# Reading a nanobody's grip on a bacterial isomerase domain

Our target is a maleylpyruvate isomerase N-terminal domain-containing protein from unclassified Streptomyces, and the sequence shown may be one domain of it.

Target sequence: MDHIDRIPLFRSEAAAFEKAVRRAYDRGDPVPSVPSCPEWTVTDLVRHLGGVHRFVAHVLRERITAPPDTADLTLPEAPDGPDALTDWFARGARELAELLSELGPDTPVWTWSVEQTSGFWLRMQLIELAVHRWDAESATGAPPPSPQASPRTP

The binder is a nanobody, a single antibody domain of 124 residues, numbered sequentially along the chain shown.

Starting design: QVQLQESGGGLVQAGGSLRLSCAASGRTDSTNVMGWFRQAPGKEREFVAAINWLISVKYDADSVKGRFAISRDNAKNTVYLQMNSLKPEDTAVYYCAAWKWNGPRLRFNPDAYWGQGTQVTVSS

In silico complex, binder last:
Amino acid sequence: MDHIDRIPLFRSEAAAFEKAVRRAYDRGDPVPSVPSCPEWTVTDLVRHLGGVHRFVAHVLRERITAPPDTADLTLPEAPDGPDALTDWFARGARELAELLSELGPDTPVWTWSVEQTSGFWLRMQLIELAVHRWDAESATGAPPPSPQASPRTP
Amino acid sequence: QVQLQESGGGLVQAGGSLRLSCAASGRTDSTNVMGWFRQAPGKEREFVAAINWLISVKYDADSVKGRFAISRDNAKNTVYLQMNSLKPEDTAVYYCAAWKWNGPRLRFNPDAYWGQGTQVTVSS
């Protein structure tokens, strides 16, 4: 699978994650802990992904080629509230997808790996998004069947 | 090598507040996440809150959500845990930890650097 095929897949995974998040908020906010994300809620997952997507977009826009200096980073914090937060995530994901599409796979940028390209970021972010889409969908799966009218008096 | 020094623990009445500090020194450029864990007597150490300053994201456990707030002073490599509306069940040794987040699956690193801990006791 090449870079151009991964862009639609990233958009699809972002949409599926957003759908699962909105379903979770429609039911209430608590989600079970997931082994790969220590005791996060749906809100924590959304904040995390939105933050990561904006960090990656910053690296790509600025063509950063050395490890970023955190003293110079001022990334916006996520807004409060389920709708604002979810919209904030969706905008960030869309902007990242557009930027990765424009740059193609071979733009030199800093990454955590030996592969210092924009293509690495798309592959990495696709994997992380897919993992957390599964996390969000698991949290919004059908609840256990309610017991019939209580078998014992309360 | 990173050294972590906690401070700010103590005895406080239920409903009260404390602010914990954790100052990092040494090779602090090798970490981009710091957080707090706590351990009550006879219980497993549990996650409380963390901040990833590379991506500007904060995390907190459900048991402390809305009561505790984590923050960082970038210039001092120091994180703070503001603890409000304290309850007796918050009584524990609070440990600071620091690690490097460097991939999609590594949000909590078991090879973290740890502080010595600071006691928080909440009396009713």
């Amino acid at each position: 699978m090449d870079h151009i095929d991964r862009i639609p897949l990233f958009r699809s995974e972002a949409a599926a994650f957003e759908k699962a998040v909105r379903r979770a908020y429609d039911r209430g906010d608590p989600v079970p802990s997931v082994p790969s994300c220590p005791e996060w809620t749906v809100t924590d997952l959304v904040r995390h992904l939105g933050g990561v997507h904006r960090f990656v977009a910053h690296v790509l826009r600025e063509r950063i080629t050395a490890p970023p200096d955190t003293a110079d980073l001022t990334l916006p914090e996520a807004p409060d509230g389920p709708d604002a937060l979810t919209d904030w995530f969706a905008r960030g994901a869309r902007e990242l997808a557009e930027l990765l599409s424009e740059l193609g796979p071979d733009t030199p940028v800093w990454t955590w790996s030996v592969e210092q390209t924009s293509g690495f970021w798309l592959r990495m972010q696709l994997i992380e998004l897919a993992v957390h889409r599964w996390d969000a969908e698991s949290a919004t799966g059908a609840p256990p069947p309610s017991p019939q009218a209580s078998p014992r008096t309360p | 090598q990173v050294q972590l020094q906690e401070s700010g623990g103590g005895l406080v009445q239920a409903g009260g507040s404390l602010r914990l500090s954790c100052a990092a020194s040494g090779r602090t450029d090798s970490t981009n996440v710091m957080g707090w864990f706590r351990q009550a007597p006879g219980k497993e150490r549990e996650f409380v809150a963390a901040i990833n300053w590379l991506i500007s994201v904060k995390y907190d456990a459900d048991s402390v959500k809305g009561r505790f707030a984590i923050s960082r002073d970038n210039a001092k490599n120091t994180v703070y845990l503001q603890m409000n509306s304290l309850k007796p069940e918050d009584t524990a040794v609070y440990y600071c930890a620091a690690w490097k987040w460097n991939g999609p699956r590594l949000r909590f690193n078991p090879d973290a650097y740890w502080g010595q801990g600071t006691q928080v006791t909440v009396s009713s």

All structures and binding effects here are inferred by computation, not observed in an experiment, and whether any of these designs really binds is unknown.

How does the starting design sit? In the model, two loops do most of the work. From CDR2, the binder's L54 and I55 lie against the target's helix residues V52 and F55, with L54 also reaching T70 and W112. W53 meets T70, S56 meets L75, and V57 meets R47 and H48. K58 pairs with the target's E77, and Y59 rests on W40 and H48, with a hydrogen bond to H48. From CDR3, W101 covers H48, V52 and W112, while P104 touches E128. In the framework, K65 pairs with D44 but lies near R47, and D60 sits uncomfortably close to D44, since like charges repel.

## CDR2 against the target's loop and helix

Begin with S56, a small polar residue in CDR2 that rests on the target's L75. How would S56L change the interaction with the target?

Result: It would weaken it, by a large predicted margin, so the template stays as it was. The model gives no trustworthy placement for L56, so its new contacts can't be read. A likely reason is that leucine gives up serine's polar group.

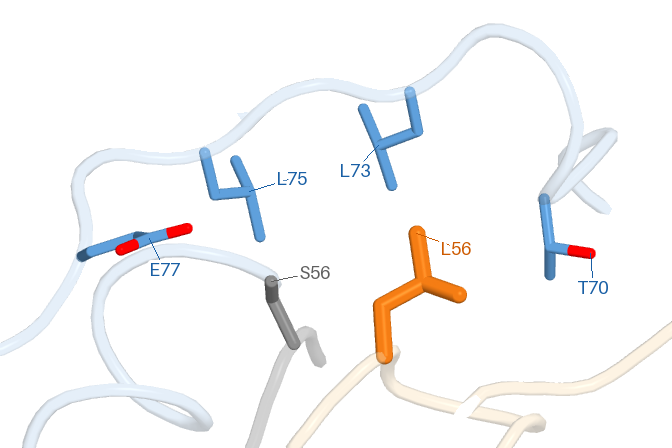
Close-up of S56L, with the old side chain in gray, the new one in orange and the target's T70, L73, L75 and E77 in blue. Each close-up shows one of several predicted models, with close polar atoms joined by dashes; the discussion ignores those that don't recur across predictions.

Now move to L54, which touches the target's F55, T70 and W112. Isoleucine has the same atoms in a different branching. Does the L54I variant bind the target more tightly than the template does?

Result: No, less tightly, according to the prediction, and the template is kept. Again the new residue's position is too uncertain to interpret. Since size and greasiness barely change, the shape of the side chain probably matters here.

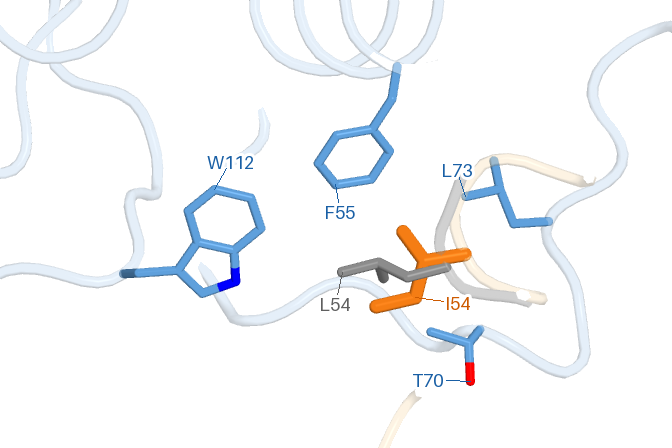
Close-up of L54I, with the target's F55, T70, L73 and W112.

## CDR3 joins in, and position 56 returns

Two CDR3 residues change together next. W101 spreads over the target's H48, V52 and W112, and P104 touches E128. Is the interaction with the target likely to be reinforced by W101R with P104S?

Result: No, likely undermined, and the predicted loss is large. The template doesn't change. Neither new residue is placed reliably. Swapping a broad aromatic ring for a charged chain is a plausible cause, but the pair was made together, so the blame can't be divided.

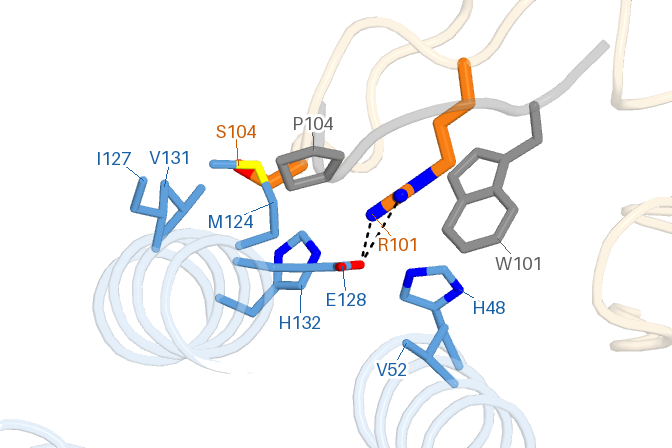
Close-up of W101R and P104S, with the target's H48, V52, M124, I127, E128, V131 and H132.

Another pair: S56N, at the CDR2 residue resting on L75, and R105F, in CDR3, where the arginine only grazes the target's S36 and V131. Would ordering S56N with R105F give me a better binder than I have now?

Result: Yes, a better binder is predicted, and this variant becomes the template. N56 now makes a hydrogen bond to the backbone of L75, and F105 lies against E128 and V131. The likely gains are a polar bond at one site and more greasy surface at the other, though we can't say how much each contributes.

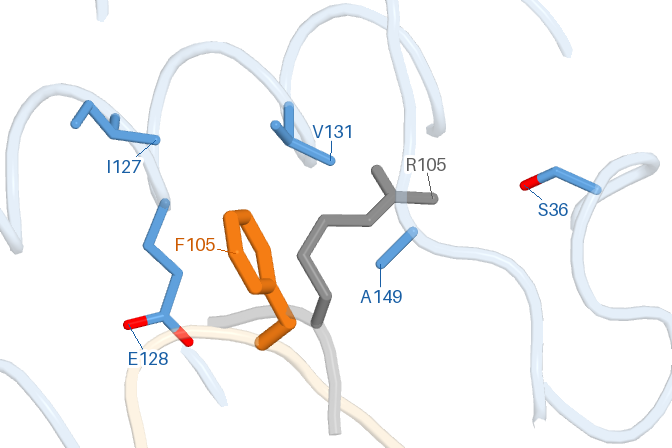
Close-up of R105F, with the target's S36, I127, E128, V131 and A149.

The template now carries N56, bonded to the backbone of L75. Replace it with alanine, and at the same time replace D111, a CDR3 residue with no steady contact to the target, with tyrosine. Following N56A and D111Y, how does the binder compare with the template in its binding to the target?

Result: It is predicted to bind far worse than the reference, so N56 and D111 stay. A56 still touches L75 but has no side-chain hydrogen bond to offer, and Y111 finds no steady contact. Elsewhere, N102 gains a backbone hydrogen bond to W112 and R107 a salt bridge with D135, yet neither rescues the variant. Losing the polar group at 56 is a likely factor, though D111Y could share the blame.

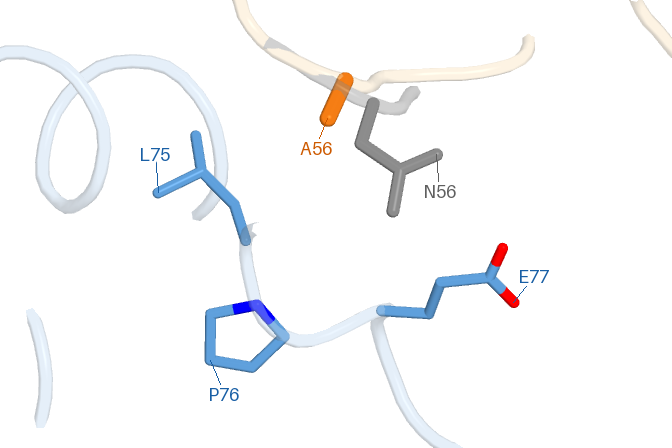
Close-up of N56A, with the target's L75, P76 and E77.

## Positions 55, 104 and 106

I55 sits on the target's V52 and F55, and P104 on M124 and E128. Would it be possible to say how binding shifts, if at all, with the variant carrying I55V and P104S?

Result: It shifts downward in the prediction, and the template holds. V55 keeps both of its neighbors, while S104 only brushes M124 and E128. The smaller, more polar serine is a reasonable suspect, but valine's slightly smaller side chain isn't cleared.

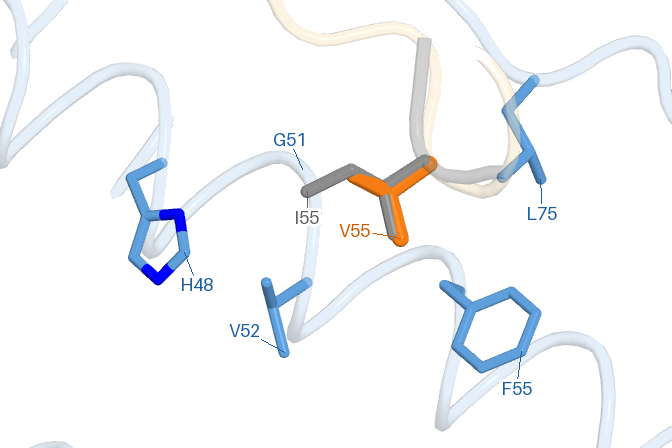
Close-up of I55V, with the target's H48, G51, V52, F55 and L75.

L106, in CDR3, lies against the target's W40 and H48. How would L106A change the interaction with the target?

Result: It likely wouldn't change it, so the template goes on with L106. A106 has no steady contact with the target at all. The inference is that leucine's contacts here add little to the predicted binding.

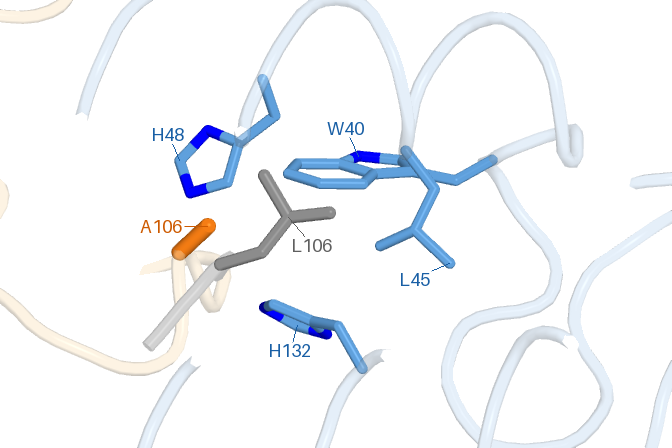
Close-up of L106A, with the target's W40, L45, H48 and H132.

Return to I55, still facing V52 and F55, and consider proline, whose ring restricts the backbone. Does the I55P variant bind the target more tightly than the template does?

Result: No, far less tightly, by prediction, and I55 remains in the template. The new residue has no dependable modelled position. Proline's rigidity probably disturbs the loop that carries the neighboring contacts.

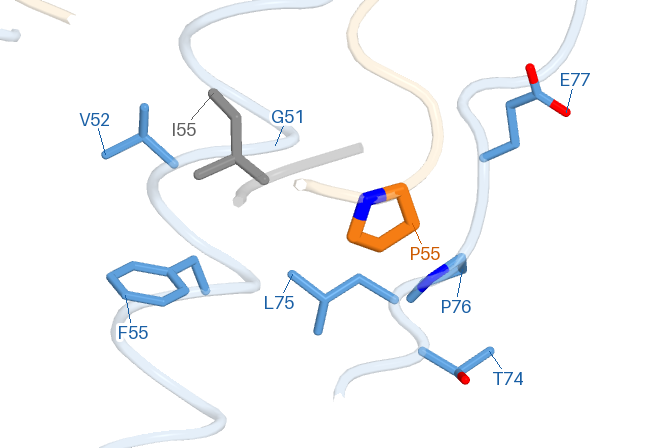
Close-up of I55P, with the variant laid onto the earlier design's pose and the target's G51, V52, F55, T74, L75, P76 and E77.

## The tyrosine at 59 and the leucine at 54

Y59, in CDR2, covers the target's W40, D44 and H48 and has a hydrogen bond to H48. P110, in CDR3, makes no steady contact. Is the interaction with the target likely to be reinforced by Y59S with P110L?

Result: No, likely undermined, and badly so; the template is unchanged. Neither replacement can be placed with confidence. Serine lacks tyrosine's aromatic ring, which probably hurts, but P110L came along and its share is unknown.

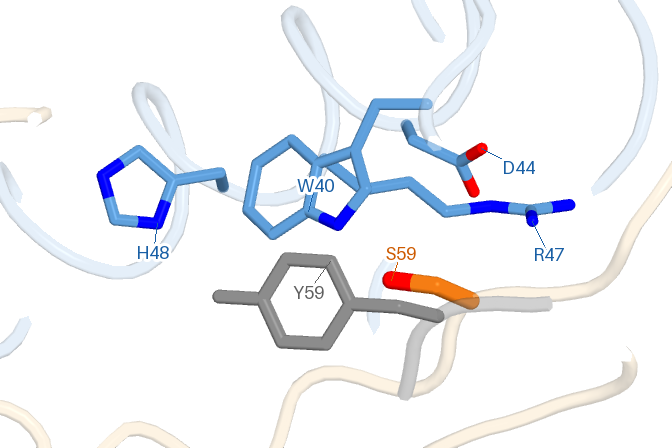
Close-up of Y59S, with the target's W40, D44, R47 and H48.

What if two greasy contacts shrink together? L54 touches F55, T70 and W112, and F105 touches E128 and V131. Would ordering L54A with F105T give me a better binder than I have now?

Result: No, a worse binder is expected, and both original residues stay. A54 keeps only T70, and T105 merely grazes C37 and W40. I55 picks up G51, which doesn't make up the difference. The loss of greasy surface is the likely reason, with the two sites inseparable.

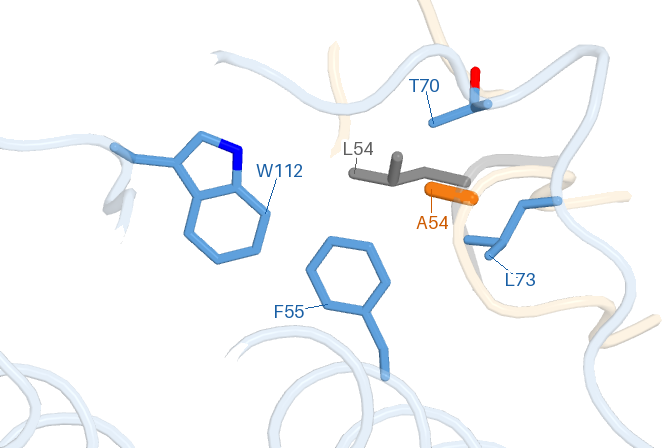
Close-up of L54A, with the target's F55, T70, L73 and W112.

## The far end of CDR3 and the edge of CDR2

P104 meets the target's M124 and E128, and here it changes alone. Following P104F, how does the binder compare with the template in its binding to the target?

Result: It is predicted to bind better than the reference, and F104 enters the template. F104 lies against M124 and no longer contacts E128. A large aromatic ring probably suits the greasy methionine better than proline does.

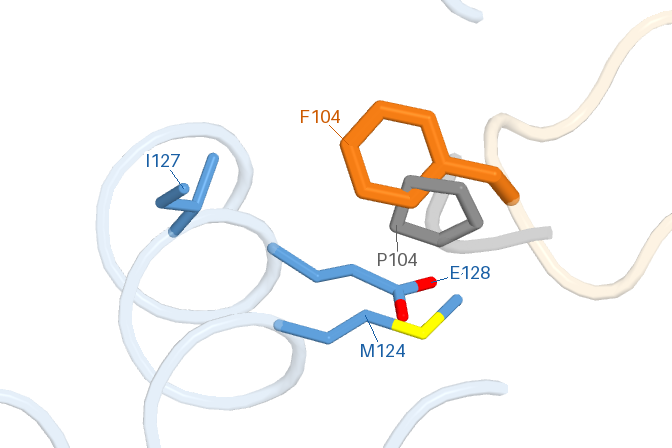
Close-up of P104F, with the target's M124, I127 and E128.

In this template, L106 touches C37, W40, H48 and H132. Would it be possible to say how binding shifts, if at all, with the L106Y variant?

Result: It doesn't shift, as far as the prediction can tell, so leucine is kept. Y106 touches only W40. As with alanine, contacts fall away at little predicted cost, which suggests a tolerant position.

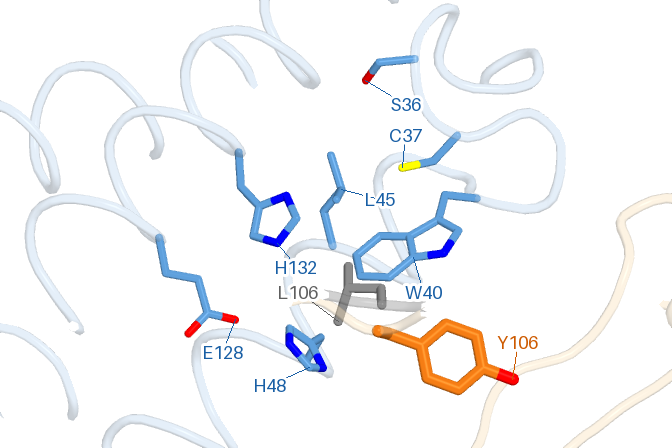
Close-up of L106Y, with the target's S36, C37, W40, L45, H48, E128 and H132.

W53, at the edge of CDR2, rests on T70. How would W53L change the interaction with the target?

Result: It would strengthen it, by prediction, and L53 joins the template. L53 still rests on T70, and nearby I55 gains G51. Perhaps the smaller side chain fits more easily, but the contacts alone don't fully explain the gain.

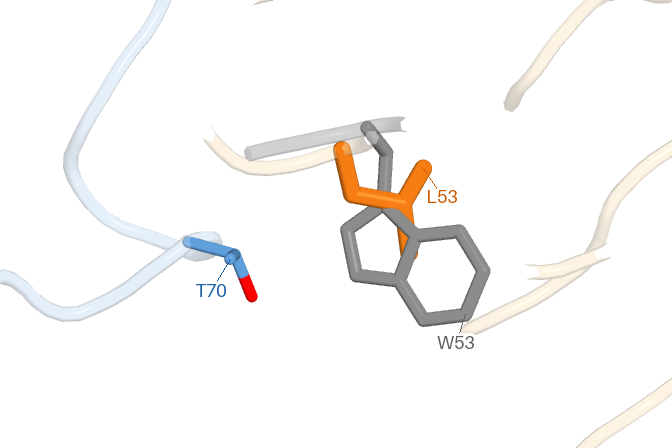
Close-up of W53L, with the target's T70.

L106 now touches only W40, and its neighbor R107 has no steady contact. Does the variant with L106Y and R107M bind the target more tightly than the template does?

Result: No, just as tightly, in the model's estimate, and the template is retained. Yet much moves: Y106 forms hydrogen bonds to S36 and D135 and touches C37, W40 and H132, M107 reaches W40, and F105 meets I127 and E128. Why so many new contacts bring no predicted gain isn't clear from the structure.

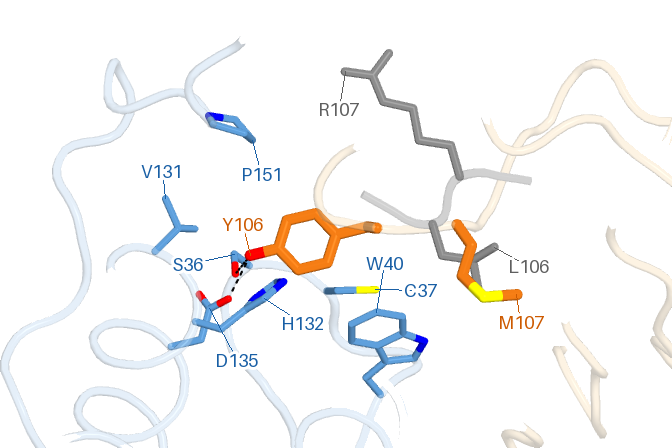
Close-up of L106Y and R107M, with the target's S36, C37, W40, V131, H132, D135 and P151.

I55 currently touches G51, V52 and F55. Is the interaction with the target likely to be reinforced by I55Y?

Result: No, likely undermined, and by a large margin, so I55 stays. Y55 touches the same three residues, but W101 loses its contact with V52. Tyrosine's extra bulk probably crowds this tightly shared patch.

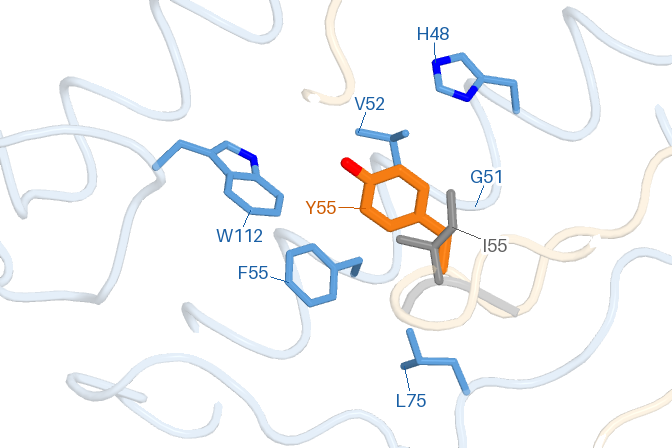
Close-up of I55Y, with the target's H48, G51, V52, F55, L75 and W112.

The best design overall is therefore the one carrying W53L, S56N, P104F and R105F, predicted to be far better than the start.

Final design: QVQLQESGGGLVQAGGSLRLSCAASGRTDSTNVMGWFRQAPGKEREFVAAINLLINVKYDADSVKGRFAISRDNAKNTVYLQMNSLKPEDTAVYYCAAWKWNGFFLRFNPDAYWGQGTQVTVSS

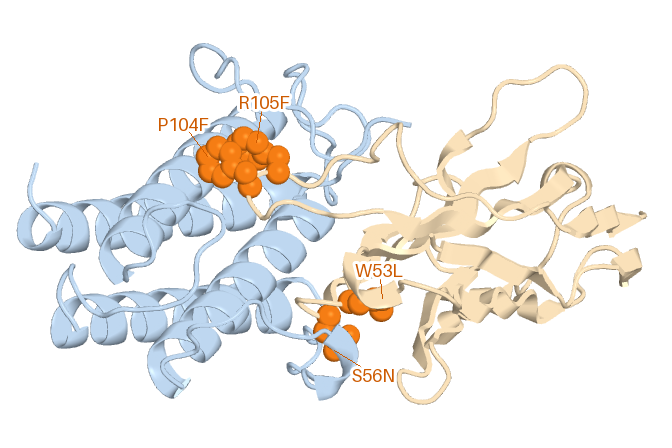
The whole final complex, with the target in pale blue, the binder in pale orange and the side chains that differ from the start as orange spheres.

## What this target wants from a binder

The predictions favor a greasy CDR2 ridge set against the target's V52, F55, T70 and W112. Position 54 wants leucine: isoleucine alone is predicted to be worse, as is alanine alongside F105T. Position 55 wants isoleucine; proline and tyrosine both look very costly, and valine is doubtful because it was seen only with P104S. At 53, leucine is preferred to tryptophan.

Position 56 wants a polar side chain that can bond to the backbone of L75. Asparagine fits, though its gain came together with R105F, while leucine and alanine fare badly, the latter alongside D111Y.

In CDR3, phenylalanine at 104 is favored against M124, and serine there appears only in losing pairs. Phenylalanine at 105 also looks useful near V131, with its own share unproven. Position 106 is forgiving, so it is a poor place to seek gains but a possible place to make changes for other reasons.

Keep the aromatic residues W101 and Y59, remembering that each was replaced only alongside another residue. K58 facing E77 and K65 facing D44 were never varied, but their opposite charges make sense to preserve. Avoid proline or extra bulk at 55, and avoid losing the polar group at 56.